# Shaping a minibinder against Golgi phosphoprotein 3

The surface that this binder covers on Golgi phosphoprotein 3 (GPP34), from an unclassified Streptomyces, is a helical face of leucines, alanines and aromatic rings, bordered by loops and charged side chains.

The target sequence, possibly one domain of the protein, is: MSGAALTLPEELLLLALDPVRGKPYCRGRFLEYGIAGAALAELELQGWIAEERGRVVVVKPLDPPDPLLAVFLRSLPPAGKGRSGSGVPARRWVRRSARQAEGLYLDALVERGVLRRETRRSGGHGRLRWRNTAATPSRGPRRYGPAHASRTHP

The starting design, a three-helix minibinder of 87 residues, is: QVLSKEKLLDMVFEYLYLVYVEDSDDDDESEEERKKKKKKRKEEIELIQEAIRLQLKIQNSDDEDEIKELAKELNKVKRKLEKLENQ

All structures and binding effects are computed rather than measured, and may be mistaken. Each step mutates the running best and is compared with it.

## The second and third helices

The first step combines I52V, Q55N and K78R. Initially, binder Ile52 rests against target Leu15 and Ala16, and binder Gln55 hydrogen-bonds to target Tyr25. Binder Lys78 touches that same ring and forms a salt bridge with target Asp18. Together the mutations are predicted to strengthen binding, and all are carried forward.

Val52 keeps the nonpolar contacts and Arg78 the salt bridge, while binder Glu85 now pairs with target Arg27. Asn55 retains its hydrogen bond and adds one to the backbone of target Leu15. The shorter amide may suit this spot, although no mutation can be credited alone.

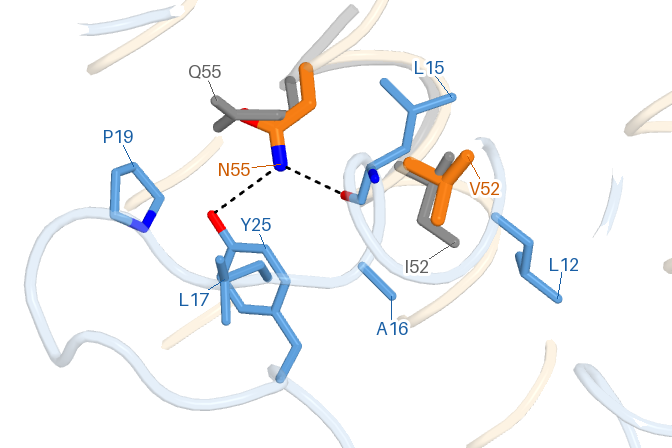
Q55N and I52V near target Leu15, Ala16 and Tyr25, with old side chains gray, new ones orange and target residues blue. These views use one predicted model apiece and draw its polar contacts as dashes; the text goes by what most predictions agree on, which may be fewer bonds.

The next step, A51I, replaces an alanine lying against target Tyr25. The prediction is greatly enhanced binding, and the mutation joins the running best. Ile51 meets the same ring, and its branched side chain probably covers it more fully than a methyl group can. Elsewhere, binder Val52 reaches target Leu12, and binder Leu81 and Glu85 reach target Cys26. Binder Leu74 loses its contact, and binder Arg78 its salt bridge.

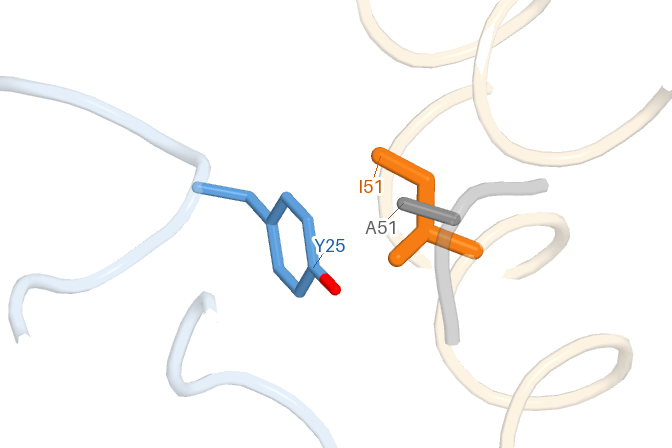
A51I beside target Tyr25.

V19G and I48F come together. Binder Val19, in the first helix, touches target Tyr33, Arg91 and Val94, while binder Ile48 touches target Cys26 and Phe30. This variant is expected to bind more strongly and becomes the running best.

Phe48 extends its reach to target Ala16 and Leu31, whereas Gly19 hardly meets the target. The binder shifts, and its N-terminus settles along a target loop, making backbone hydrogen bonds to target Arg142 and Tyr144. The ring plausibly fills a nonpolar hollow, but its effect cannot be separated from the glycine's.

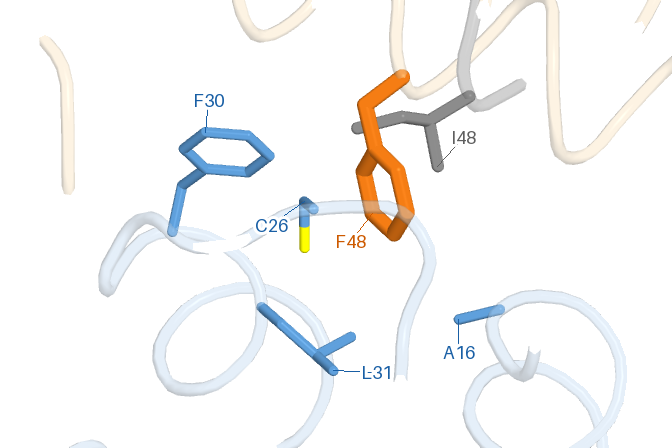
I48F among target Ala16, Cys26, Phe30 and Leu31.

V52A trims the valine that sits against target Leu12 and Leu15. Relative to the running best, predicted affinity decreases sharply, so valine stays. Ala52 only grazes target Leu15, and although binder Leu9 now touches that leucine, the missing methyl groups probably leave a poorly filled gap.

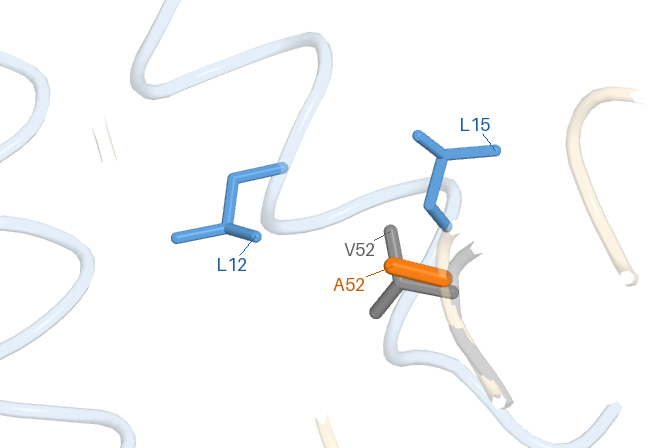
V52A beside target Leu12 and Leu15.

L74Y replaces a leucine that, in the running best, again leans on target Tyr25. The variant loses much of its computed affinity and is set aside. Tyr74 both touches and hydrogen-bonds to that tyrosine, while the binder's N-terminal contacts disappear. The local contacts do not explain the loss, though the larger ring may be hard to accommodate.

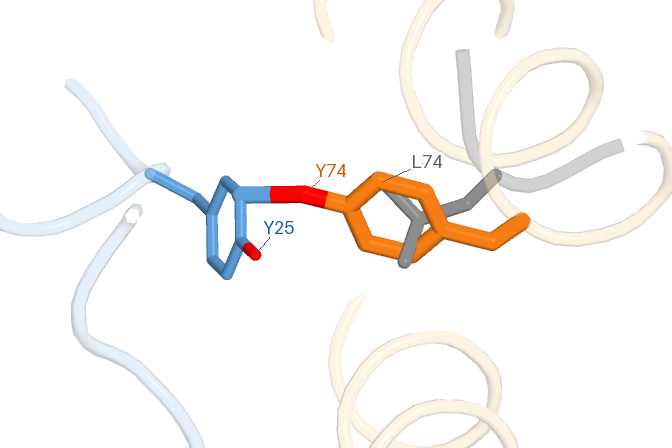
L74Y beside target Tyr25.

## The first helix and the adjoining loop

D23K reverses the charge of a loop aspartate that hydrogen-bonds to target Tyr33 and touches target Arg95. The mutation leaves predicted binding about as it is and is not adopted. Lys23 makes little contact, but the backbone of binder Leu18 and Gly19 now hydrogen-bonds to that arginine, which may compensate.

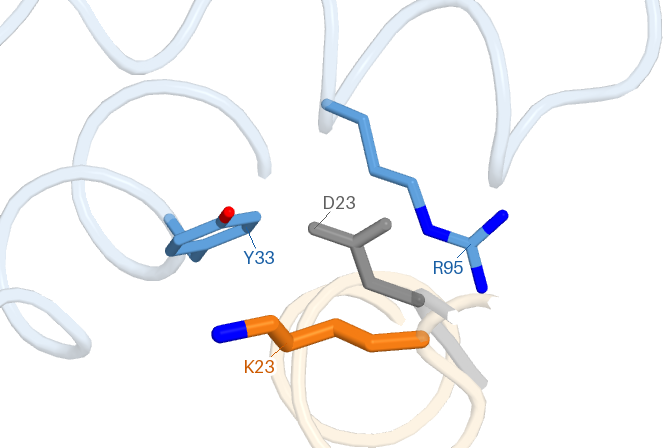
D23K near target Tyr33 and Arg95.

K5H is paired with F13N. Binder Lys5 forms a salt bridge with target Glu11 and hydrogen-bonds to target Ser138 and the backbone of target Arg139; binder Phe13 covers target Leu12. Here the prediction is greatly reduced binding, and neither mutation is kept.

His5 hydrogen-bonds to the glutamate and touches the arginine, but the salt bridge and the bonds to the loop are gone. Asn13 finds no stable partner. Lost charge pairing, lost nonpolar cover or both could be responsible.

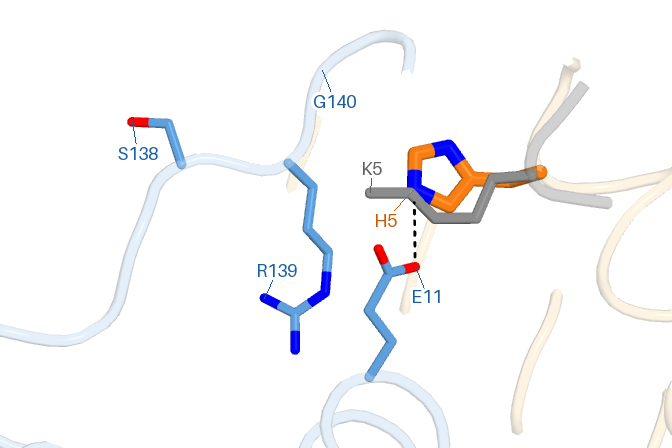
K5H near target Glu11, Ser138 and Arg139.

D23K returns, now with D26H and N86D. Binder Asp23 engages target Tyr33 and Arg95 as before, binder Asp26 has no lasting contact, and binder Asn86 brushes target Arg27. The variant is expected to bind about as strongly, and the running best is unchanged.

Asp86 forms a salt bridge with target Arg27, while Lys23 and His26 make little or no contact. The N-terminal contacts are lost, so either gains and losses offset each other or these peripheral interactions count for little.

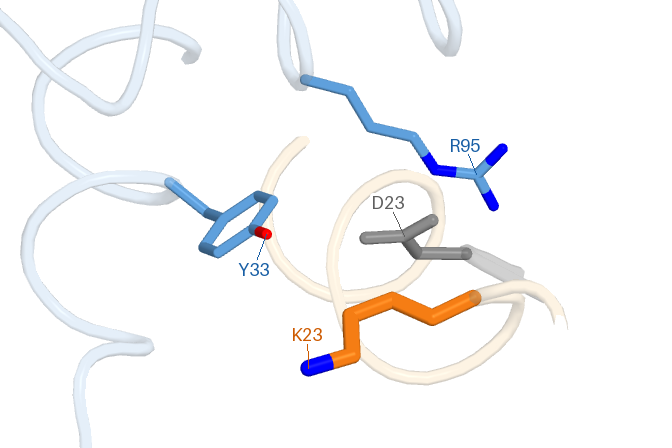
D23K in the combined variant, near target Tyr33 and Arg95.

V12A shortens a valine facing target Ala38. Modelled affinity is roughly maintained, and valine is retained. Ala12 still reaches the same partner, and binder Leu9 gains contact with target Leu8 and Leu12, perhaps making up for the lost volume.

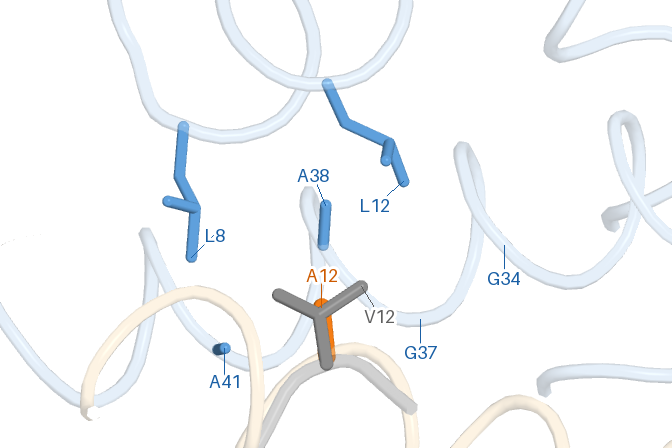
V12A near target Leu8, Leu12 and Ala38.

The next step joins F13W, L18S and G19E. Binder Phe13 and Leu18 lie against target Leu12 and Arg91 respectively, and binder Gly19 only skims the surface. The variant suffers a large loss of predicted affinity and is discarded.

Glu19 forms salt bridges with target Arg91 and Arg95, yet Trp13 has no persistent contact and Ser18 scarcely reaches its arginine. The binder also shifts and releases its N-terminus from the target. The new charge pairs apparently cannot repay the disturbed packing, though the individual effects are unresolved.

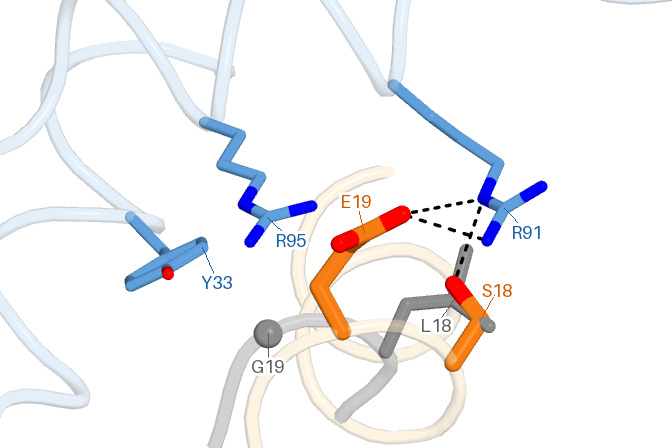
G19E and L18S near target Tyr33, Arg91 and Arg95, with the old binder laid onto the new pose.

M11L exchanges a methionine that lightly brushes target Ala41, Glu44 and Tyr144. It leaves computed binding essentially unchanged and is not carried forward. Leu11 has no stable target contact, suggesting that the methionine contributes little directly.

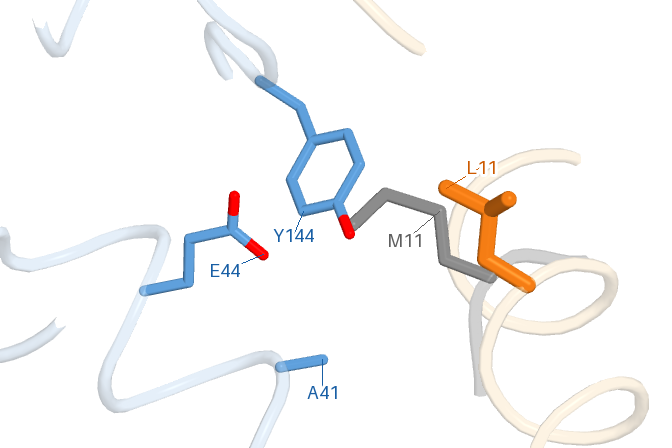
M11L near target Ala41, Glu44 and Tyr144.

M11K, F13L and E44D alter that same methionine, the phenylalanine over target Leu12, and the binder's own Glu44, which touches target Phe30. The prediction is much weaker binding, so the running best stands.

Lys11 forms a salt bridge with target Glu44, and binder Asp44 keeps its contact, but Leu13 loses hold of the target. Every replacement of Phe13 thus accompanies a large predicted loss. This suggests that the phenyl ring fits particularly well, although it is never mutated alone.

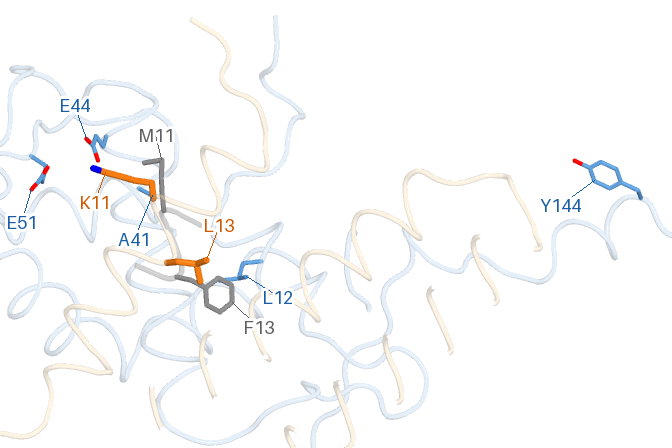
M11K and F13L near target Leu12, Ala41 and Glu44.

## The binder's termini and the target's aromatic patch

L3I, L18H and V52A are tested together. Binder Leu3 touches target Tyr144 and shares a backbone hydrogen bond with target Arg142. Binder Leu18 meets target Arg91, and binder Val52 meets target Leu12 and Leu15. The variant is expected to bind far less strongly and is dropped.

Ile3 preserves the leucine's interactions, whereas His18 and Ala52 make only marginal contact. Since V52A alone causes a large predicted loss, it may be enough to explain this one.

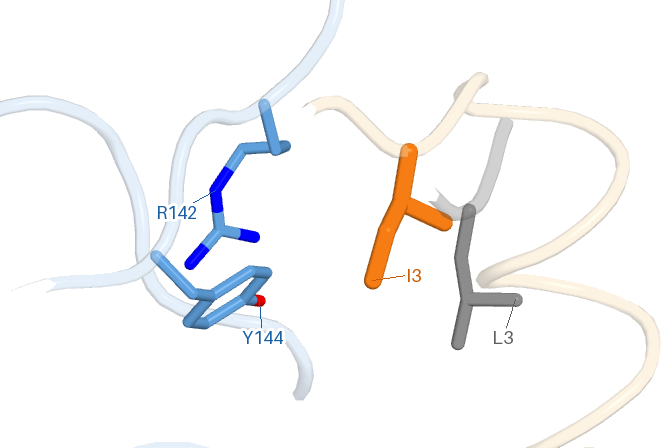
L3I beside target Arg142 and Tyr144.

Y20W enlarges a ring that rests on target Phe30 and Tyr33. Predicted affinity stays close to that of the running best, which keeps its tyrosine. Trp20 holds both contacts and adds target Arg29, while binder Glu22 and Asp23 each give up an interaction. The extra surface seems to bring no net benefit.

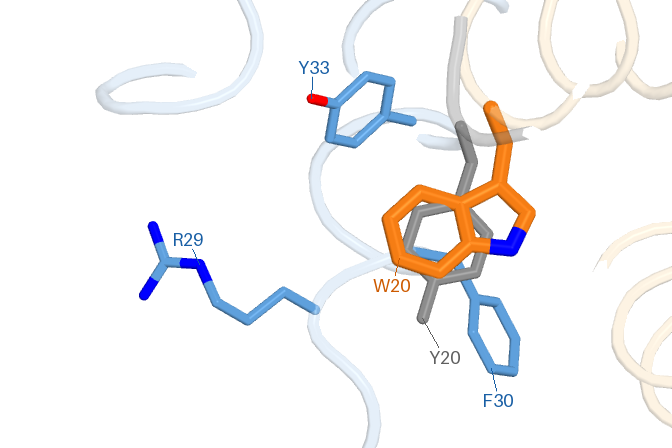
Y20W beside target Arg29, Phe30 and Tyr33.

Y20F instead removes the hydroxyl from the tyrosine on that aromatic patch. The variant roughly keeps its predicted affinity and is not adopted. Phe20 touches target Arg29, Phe30 and Tyr33, suggesting that an aromatic ring suffices. The N-terminal contacts again vanish without an evident penalty, so their loss alone is unlikely to explain the large drops in other steps.

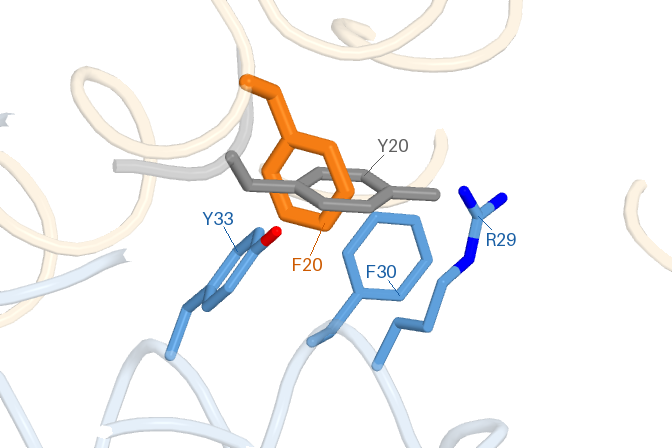
Y20F beside target Arg29, Phe30 and Tyr33.

E85R reverses the charge of a glutamate that touches target Cys26 and Arg27 and hydrogen-bonds to the backbone of target Arg27 and Gly28. The mutation is predicted to weaken binding, and glutamate stays. Arg85 still bonds to the backbone of target Arg27 and reaches target Phe30, but loses the other contacts. A carboxylate probably better suits a loop presenting backbone amides beside a positive charge.

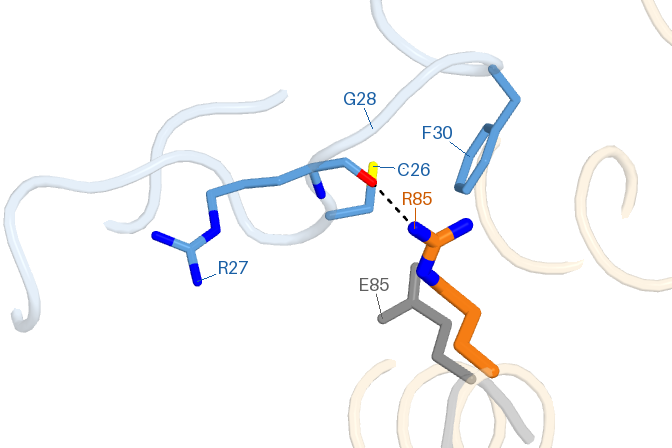
E85R near target Cys26, Arg27, Gly28 and Phe30.

## The interface as a whole

The best design carries V19G, I48F, A51I, I52V, Q55N and K78R. Its interface is modelled with confidence, and it is predicted to bind far more strongly than the starting design.

Its sequence is: QVLSKEKLLDMVFEYLYLGYVEDSDDDDESEEERKKKKKKRKEEIELFQEIVRLNLKIQNSDDEDEIKELAKELNKVRRKLEKLENQ

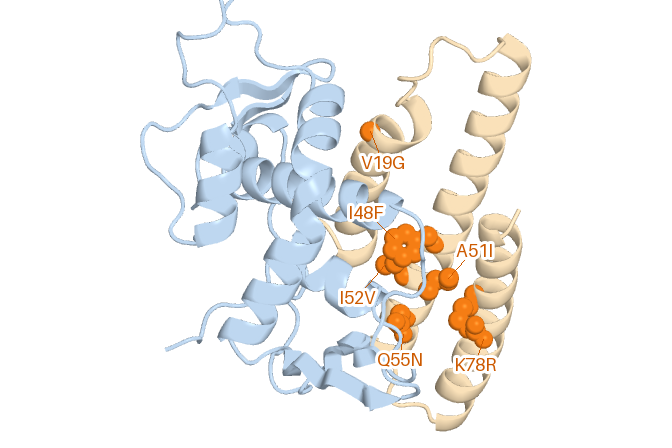
The final complex, with the target pale blue, the binder pale orange and side chains that differ from the start as orange spheres.

The predictions favor a well-filled nonpolar face on the binder's second helix. The clearest evidence supports isoleucine at position 51, against target Tyr25, and valine rather than alanine at 52, against target Leu12 and Leu15. Binder Phe48 and Asn55 belong to favorable combinations, while binder Lys5 and Phe13 appear worth preserving, though all four are tested only alongside other mutations. Leucine is preferred to tyrosine at binder position 74, and glutamate to arginine at 85.

Binder positions 11, 12 and 23 tolerate the single mutations tried, and position 20 accepts any of the three aromatic rings tested. The predictions discourage trading snug nonpolar contacts for new polar ones, since several variants gain a salt bridge or hydrogen bond and are still expected to bind far more weakly.